A tryptophan, the only one in the target sequence, sat in a largely helical binding site among phenylalanines, leucines and several arginines. The target was a putative MarR family transcriptional regulator from Pseudomonadaceae, and the binder was a 68-residue minibinder that met it with two helices.

Target sequence: MEAFFFGYQAFTSKPDEILARRGLSRVHHRILFFIAKYPGLSVKQLLGYLGVTKQALNTPLRQLIEMKLVESVAASDDKRKRLLGFTAEGAKLEQALRREQARLLRRAFGEAGADAVQGWLAVNQALCTARQNDTDD

Starting binder sequence: GAEEILEAMFEVGFDPLMTGMLYAELMKANEGDDSEEAKARDELAMKLSQEAMAEFEKLLKAYKKALQ

Backbone model:
């Protein structure tokens, strides 16, 4: 059980350091993650994915725009709809975060091997469905 | 080949953790909220987490097969 906790800490520690140097936190990382995953993401869609209030999103999103990491442009079919994208510097930041995560996985994969990684994934998938299982046999 | 599959795995390999962490936090934040909006947020977060895990698993299995 300690391995799961320390794995979580290892996953978050280096990205958190990179973000903290720029005065950013995990909420900013999540914004950057979804913009990277869904190019052309609207602000409304981002609210849906993050599951936060508009008030909770407005400040960190404004910070990213003011720092020129994220840009907001009007949609071509509806000028009241705002679409999100990276600036060149924002793309570099997201790539740096993703690169550090990839380095962590590469090291862990090299040390543990593919079978161990597959077993770890299977355990996590089972935990995700455990709420639906009736284990009262 | 195997090297290309491995690179793809590392590119997306932490997406399950990113979406899983968000799902866990939303479940806690929505505890006791029975609104349709809260249910939709939880369902979407769970779906994103499951899709990220499935994507990584496909690449991992392909990698293991390529090594045989």
């Amino acid at each position: 059980m300690e391995a799961f906790f320390f794995g979580y800490q290892a996953f978050t520690s280096k990205p958190d350091e990179i973000l903290a140097r720029r005065g950013l936190s995990r909420v900013h990382h999540r914004i950057l993650f979804f913009i990277a995953k869904y190019p052309g993401l609207s602000v409304k869609q981002l609210l849906g994915y993050l599951g936060v209030t508009k008030q909770a999103l407005n400040t960190p999103l404004r910070q990213l725009i003011e720092m020129k990491l994220v840009e907001s442009v009007a949609a071509s079919d509806d000028k009241r709809k705002r679409l999100l994208g990276f600036t060149a510097e924002g793309a570099k930041l997201e790539q740096a975060l993703r690169r550090e995560q990839a380095r962590l996985l590469r090291r862990a994969f090299g040390e543990a091997g593919a079978d161990a990684v597959q077993g770890w994934l299977a355990v996590n998938q089972a935990l995700c469905t455990a709420r639906q299982n009736d284990t009262d046999d | 080949g195997a090297e290309e599959i491995l690179e793809a795995m590392f590119e997306v390999g932490f997406d399950p953790l990113m979406t899983g962490m968000l799902y866990a936090e939303l479940m806690k934040a929505n505890e006791g909220d029975d609104s349709e909006e809260a249910k939709a947020r939880d369902e979407l977060a769970m779906k994103l987490s499951q899709e990220a895990m499935a994507e990584f698993e496909k690449l991992l299995k392909a990698y293991k097969k390529a090594l045989q």

Every structure and every change in binding described here was predicted by computation, and none was measured. Each variant was compared with the parent sequence, meaning the best design up to that point.

The variant M21L/L22A ranked far lower than the starting sequence. On binder helix 1, Met21 had rested against target Tyr8, Phe11 and Thr12, and Leu22 against target Phe34 and Leu50. The variant could not be placed reliably. Shortening both side chains may have left these aromatic patches poorly covered, but the two effects could not be separated.

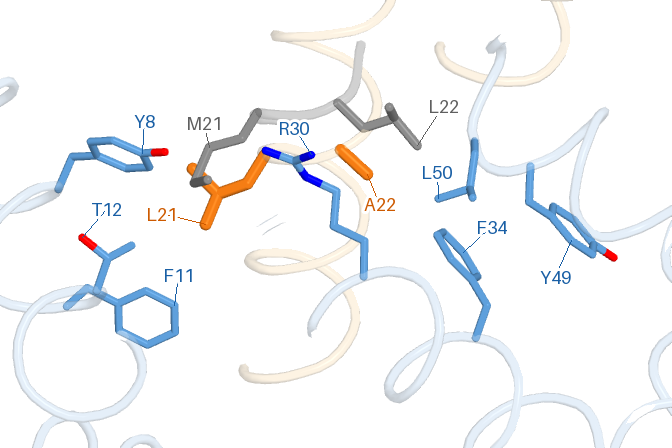
M21L/L22A, with old side chains in gray, new ones in orange, and target residues including Tyr8, Phe11 and Phe34 in blue. Dashes in these pictures mark polar contacts in a single prediction; only those that persist from model to model count as bonds in the text.

L17Y was predicted to be damaging. Binder Leu17 had lain against target Phe11 and Trp120. No dependable pose was obtained with tyrosine, so crowding of those two rings by a third was only a plausible explanation.

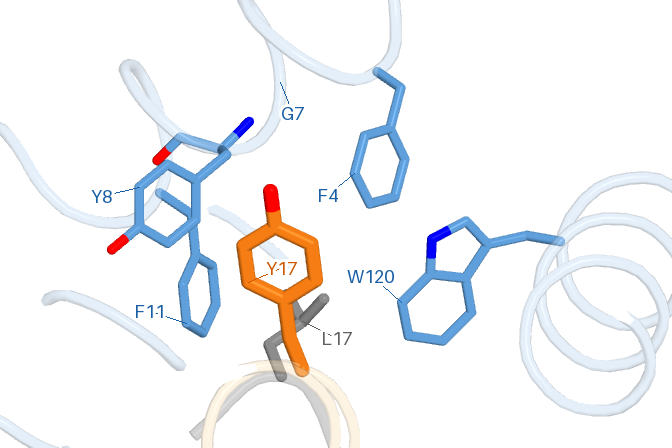
L17Y beside target Phe4, Tyr8, Phe11 and Trp120.

With M53N/L60T, the modelled interaction became much weaker. On binder helix 2, Met53 had touched target Leu121, Asn124, Gln125 and Cys128, while Leu60 had covered target Phe109, Ala114, Val117 and Gln118. The new contacts were uncertain, but two smaller, polar side chains probably stripped away much of this helix's hydrophobic face.

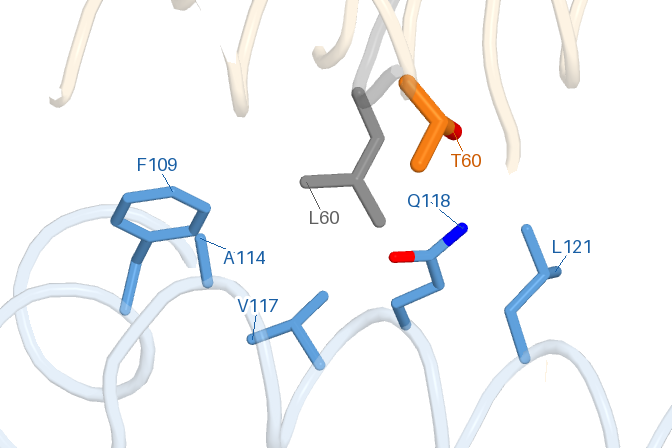
L60T, with the variant laid onto the parent's pose, near target Phe109, Ala114, Val117 and Gln118.

E25F ranked far below the parent sequence. Binder Glu25 had formed a salt bridge with target Arg30. Phenylalanine cannot pair charges in this way, and its bulk may have added to the cost, although the model gave no trustworthy position for the ring.

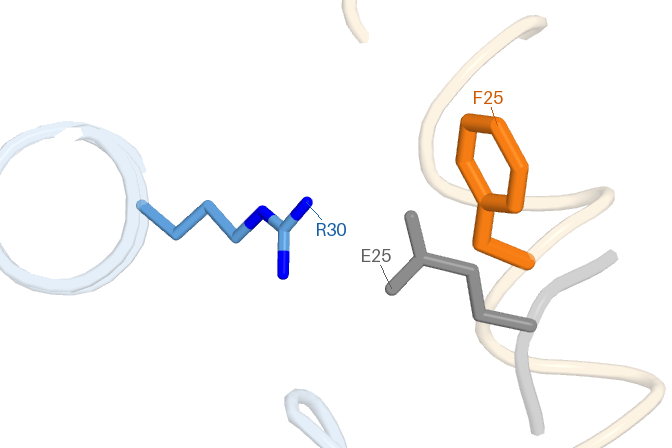
E25F next to target Arg30.

The pair M53Y/K64A was predicted to be strongly damaging. Binder Met53 had fitted along target Leu121, Asn124, Gln125 and Cys128. Binder Lys64 had touched target Ala114, with a salt bridge to Asp115 and a hydrogen bond to Gln118. The variant's placement was unresolved, and either the rigid ring or the loss of the lysine could have been responsible.

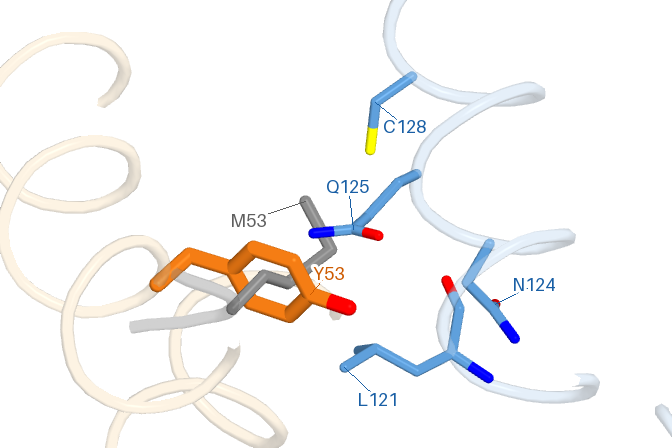
M53Y, with the variant superposed on the parent's pose, beside target Leu121, Asn124, Gln125 and Cys128.

F10W made the modelled interaction far weaker. Binder Phe10 had leaned on target Leu105, Arg106 and Phe109. The larger indole may have needed more room than this stretch of target helix offered, though there was no reliable pose to confirm it.

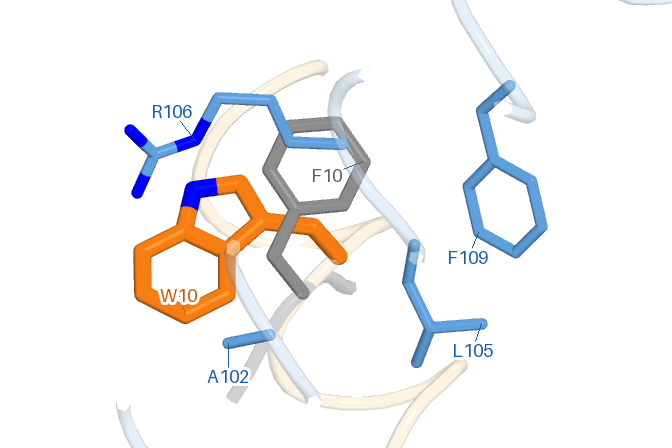
F10W facing target Ala102, Leu105, Arg106 and Phe109.

The substitution F14M ranked much lower. Binder Phe14 had sat among target Phe11, Gln101, Leu104 and Leu105. Methionine kept the position hydrophobic, which suggested a problem of shape or flexibility, but its contacts could not be established.

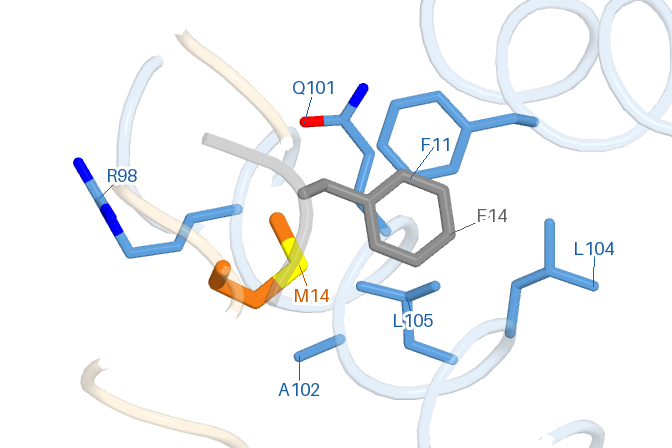
F14M among target Phe11, Gln101, Leu104 and Leu105.

L6A/M9V was predicted to be very damaging. Binder Leu6 and Met9, early in helix 1, had both reached target Phe109. The shorter replacements may have fallen short of that ring, although the variant's binding arrangement remained uncertain.

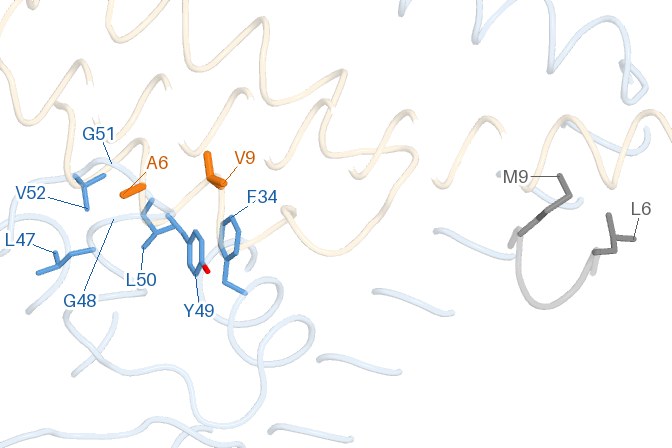
L6A/M9V, with the variant laid onto the parent's pose and target residues including Phe34, Tyr49 and Leu50 drawn.

With L48K, the modelled interaction got weaker. Binder Leu48 had nestled against target Phe34 and Tyr49. Lysine yielded no convincing pose, perhaps because its charge was costly to bury against these rings. The starting design therefore remained the parent sequence.

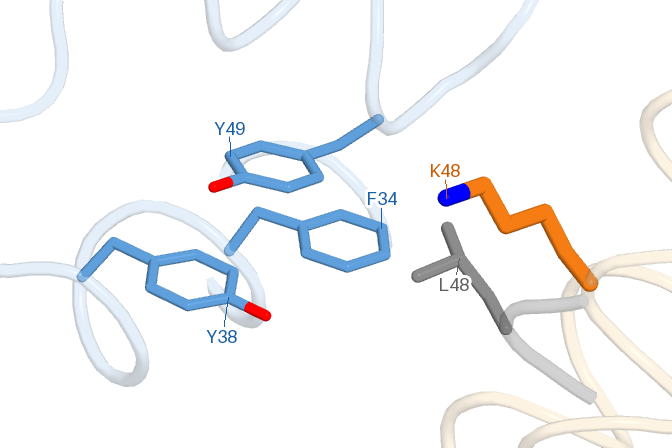
L48K near target Phe34, Tyr38 and Tyr49.

F14V/P16V ranked far higher and became the parent sequence. Where binder Phe14 had contacted target Phe11, Gln101, Leu104 and Leu105, Val14 lay against Arg98, Gln101 and Ala102. Binder Pro16 had made no consistent contact, and Val16 only grazed target Trp120. Elsewhere, binder Glu11 gained a salt bridge to target Arg98, binder Leu17 reached target Leu105, and binder Glu25 formed a hydrogen bond with target Tyr8. Binder Phe56 and Leu60 lost touch with target Leu105 and Phe109, respectively.

Proline interrupts a helix's backbone hydrogen bonds, so its removal may have steadied helix 1, while the compact Val14 may have let that helix settle differently. Neither substitution was tested alone.

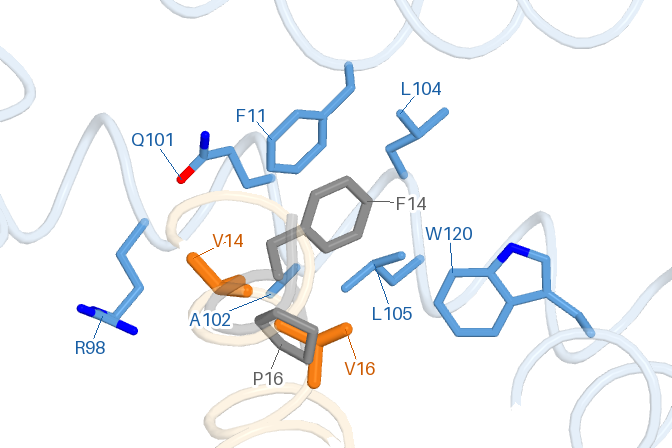
F14V/P16V with target Arg98, Gln101, Ala102, Leu105 and Trp120.

The variant L22D/L26V was predicted to be advantageous, and both substitutions were carried forward. In the parent, binder Leu22 had lain against target Arg30 and Phe34. Asp22 kept the Phe34 contact and formed a salt bridge with Arg30. Binder Leu26 had touched target Gly51, whereas Val26 merely brushed Arg30, Tyr49 and Leu50.

Binder Glu25 gave up its bonds to target Tyr8 and Arg30 and paired with Arg26, so each of the two arginines had an acidic partner, a plausible source of the pair's benefit. Binder Met18 and Met21 also picked up target Gln101 and Arg26, respectively, while binder Leu17 lost target Trp120.

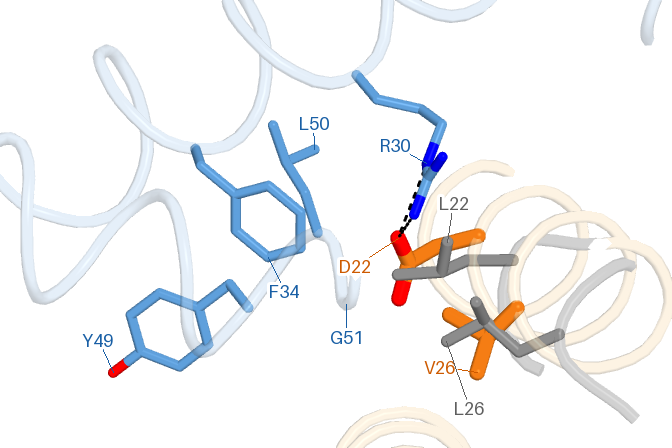
L22D/L26V beside target Arg30, Phe34, Tyr49, Leu50 and Gly51.

E7Y/D22P left the modelled interaction much weaker. Binder position 7 had no lasting contact as either glutamate or tyrosine. Pro22 lost both the salt bridge to target Arg30 and the contact with Phe34, and binder Arg41 lost a hydrogen bond to the backbone of target Gly51. New contacts from binder Leu17 to target Trp120 and from binder Leu44 to target Gly48 did not compensate. Replacing a paired charge with a helix-disrupting residue seemed the likelier cause, though it was not isolated.

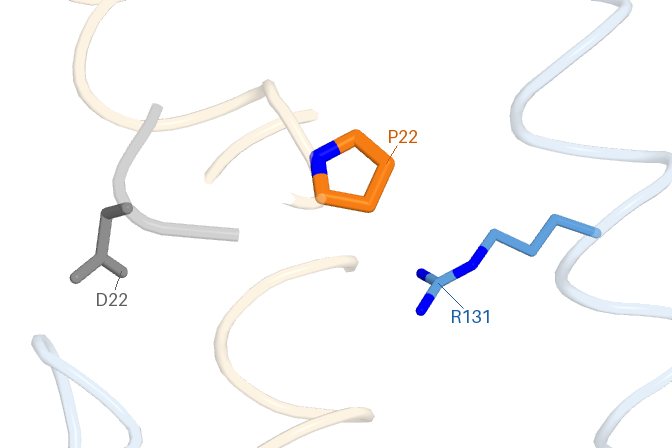
D22P, with the parent binder laid onto the new pose and target Arg131 drawn.

M53L was predicted to be tolerated, ranking about level with the parent sequence, which kept its methionine. Binder Met53 had contacted target Leu121, Asn124, Gln125 and Cys128, while Leu53 only skimmed Leu121 and Gln125. Methionine's full reach was apparently dispensable when another aliphatic side chain took its place.

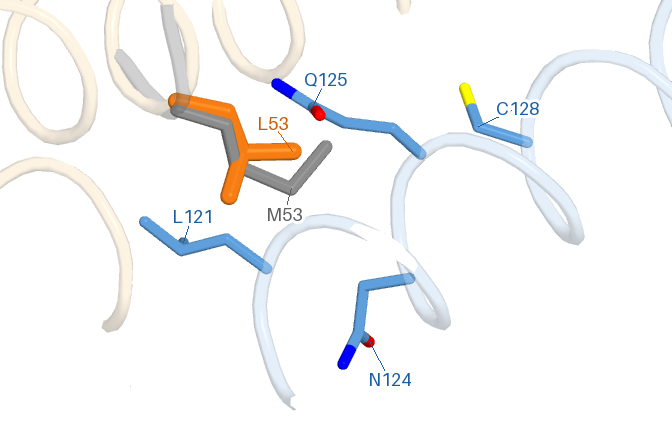
M53L opposite target Leu121, Asn124, Gln125 and Cys128.

The combination L44F/M53Y ranked lower. Binder Phe44 touched target Tyr49 just as leucine had, but Tyr53 retained only target Leu121. Binder Met27, Met46 and Leu48 also lost their respective contacts with target Arg131, Gln132 and Tyr49. Both variants containing Tyr53 had now fared poorly, suggesting that a ring fitted badly there, although each carried a second substitution.

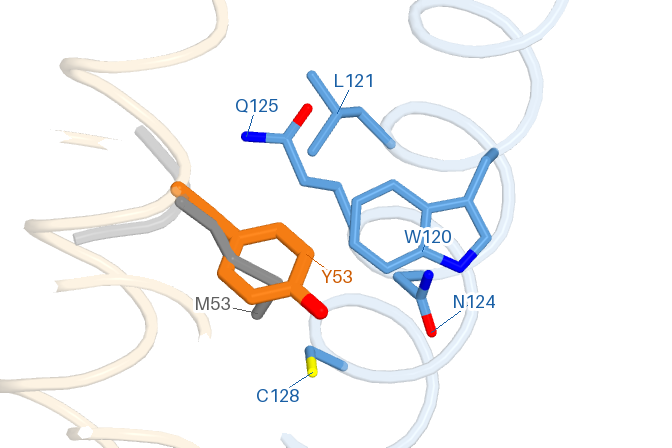
M53Y near target Trp120, Leu121, Asn124, Gln125 and Cys128.

With F10G, the modelled interaction got stronger, and this variant became the parent sequence. Binder Phe10 had pressed against target Leu105, Arg106 and Phe109, whereas Gly10 made only glancing contact with these and Ala102. Binder Glu3 gained a salt bridge to target Arg106, and binder Leu6 reached target Arg106 and Gly110. In exchange, binder Glu11 lost its salt bridge to target Arg98, binder Val14 parted from the same arginine, and binder Met18 left target Gln101. Glycine usually destabilizes a helix, but removing the ring may have let the start of helix 1 approach the target, a reading consistent with the earlier cost of tryptophan.

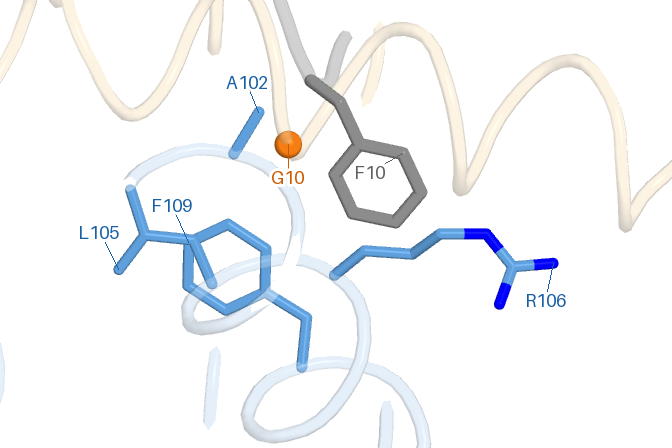
F10G facing target Ala102, Leu105, Arg106 and Phe109.

L17N ranked about the same as the parent sequence and was not kept. Binder Leu17 had touched target Phe11, Leu105 and Trp120, while Asn17 held only Phe11. The contacts did not explain why this loss cost so little. Taken with L17Y on an earlier parent, it hinted that size mattered more here than polarity.

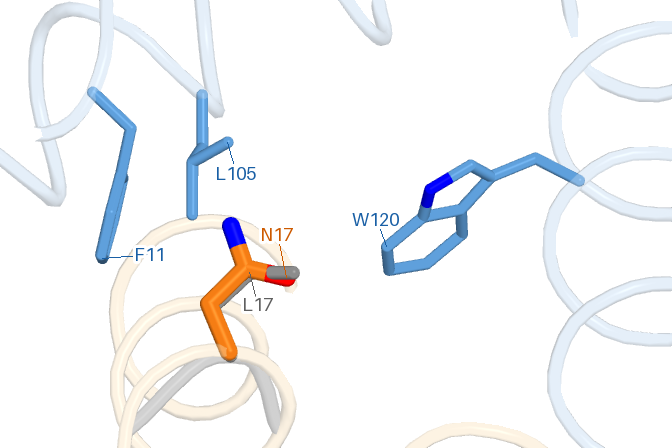
L17N among target Phe11, Leu105 and Trp120.

The best design overall carried F10G/F14V/P16V/L22D/L26V. It ranked far higher than the start, and its interface was predicted with confidence.

Final binder sequence: GAEEILEAMGEVGVDVLMTGMDYAEVMKANEGDDSEEAKARDELAMKLSQEAMAEFEKLLKAYKKALQ

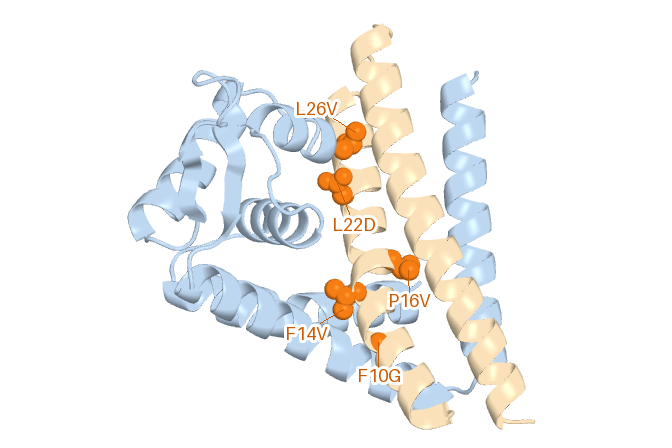
The final complex, with the target in pale blue, the binder in pale orange, and side chains that differ from the start as orange spheres.

The predictions favored a binder with a hydrophobic face on both helices and acidic side chains opposite the target's basic residues. On helix 1, binder Leu6 and Met9 covered target Phe109, and binder Leu17, Met18 and Met21 gathered around target Phe11. On helix 2, binder Leu48 met target Phe34 and Tyr49, while binder Met53, Phe56 and Leu60 followed the target helix bearing Val117 and Leu121. Among the acidic positions, binder Glu3 paired with target Arg106, binder Asp15 with target Lys37 and Arg98, and binder Asp22 with target Arg30, against which binder Glu25 also lay.

Small side chains were preferred opposite the target helix running from Arg98 to Phe109: glycine at binder position 10, and valine at 14 together with valine in place of Pro16. Asparagine at 17 and leucine at 53 were tolerated. The predictions disfavored larger rings at 10 and 17, methionine at 14, phenylalanine at 25 and lysine at 48. On the less certain evidence of paired substitutions, they also argued against proline within helix 1, tyrosine or asparagine at 53, and shortening the hydrophobic side chains at 6, 9, 21 and 60.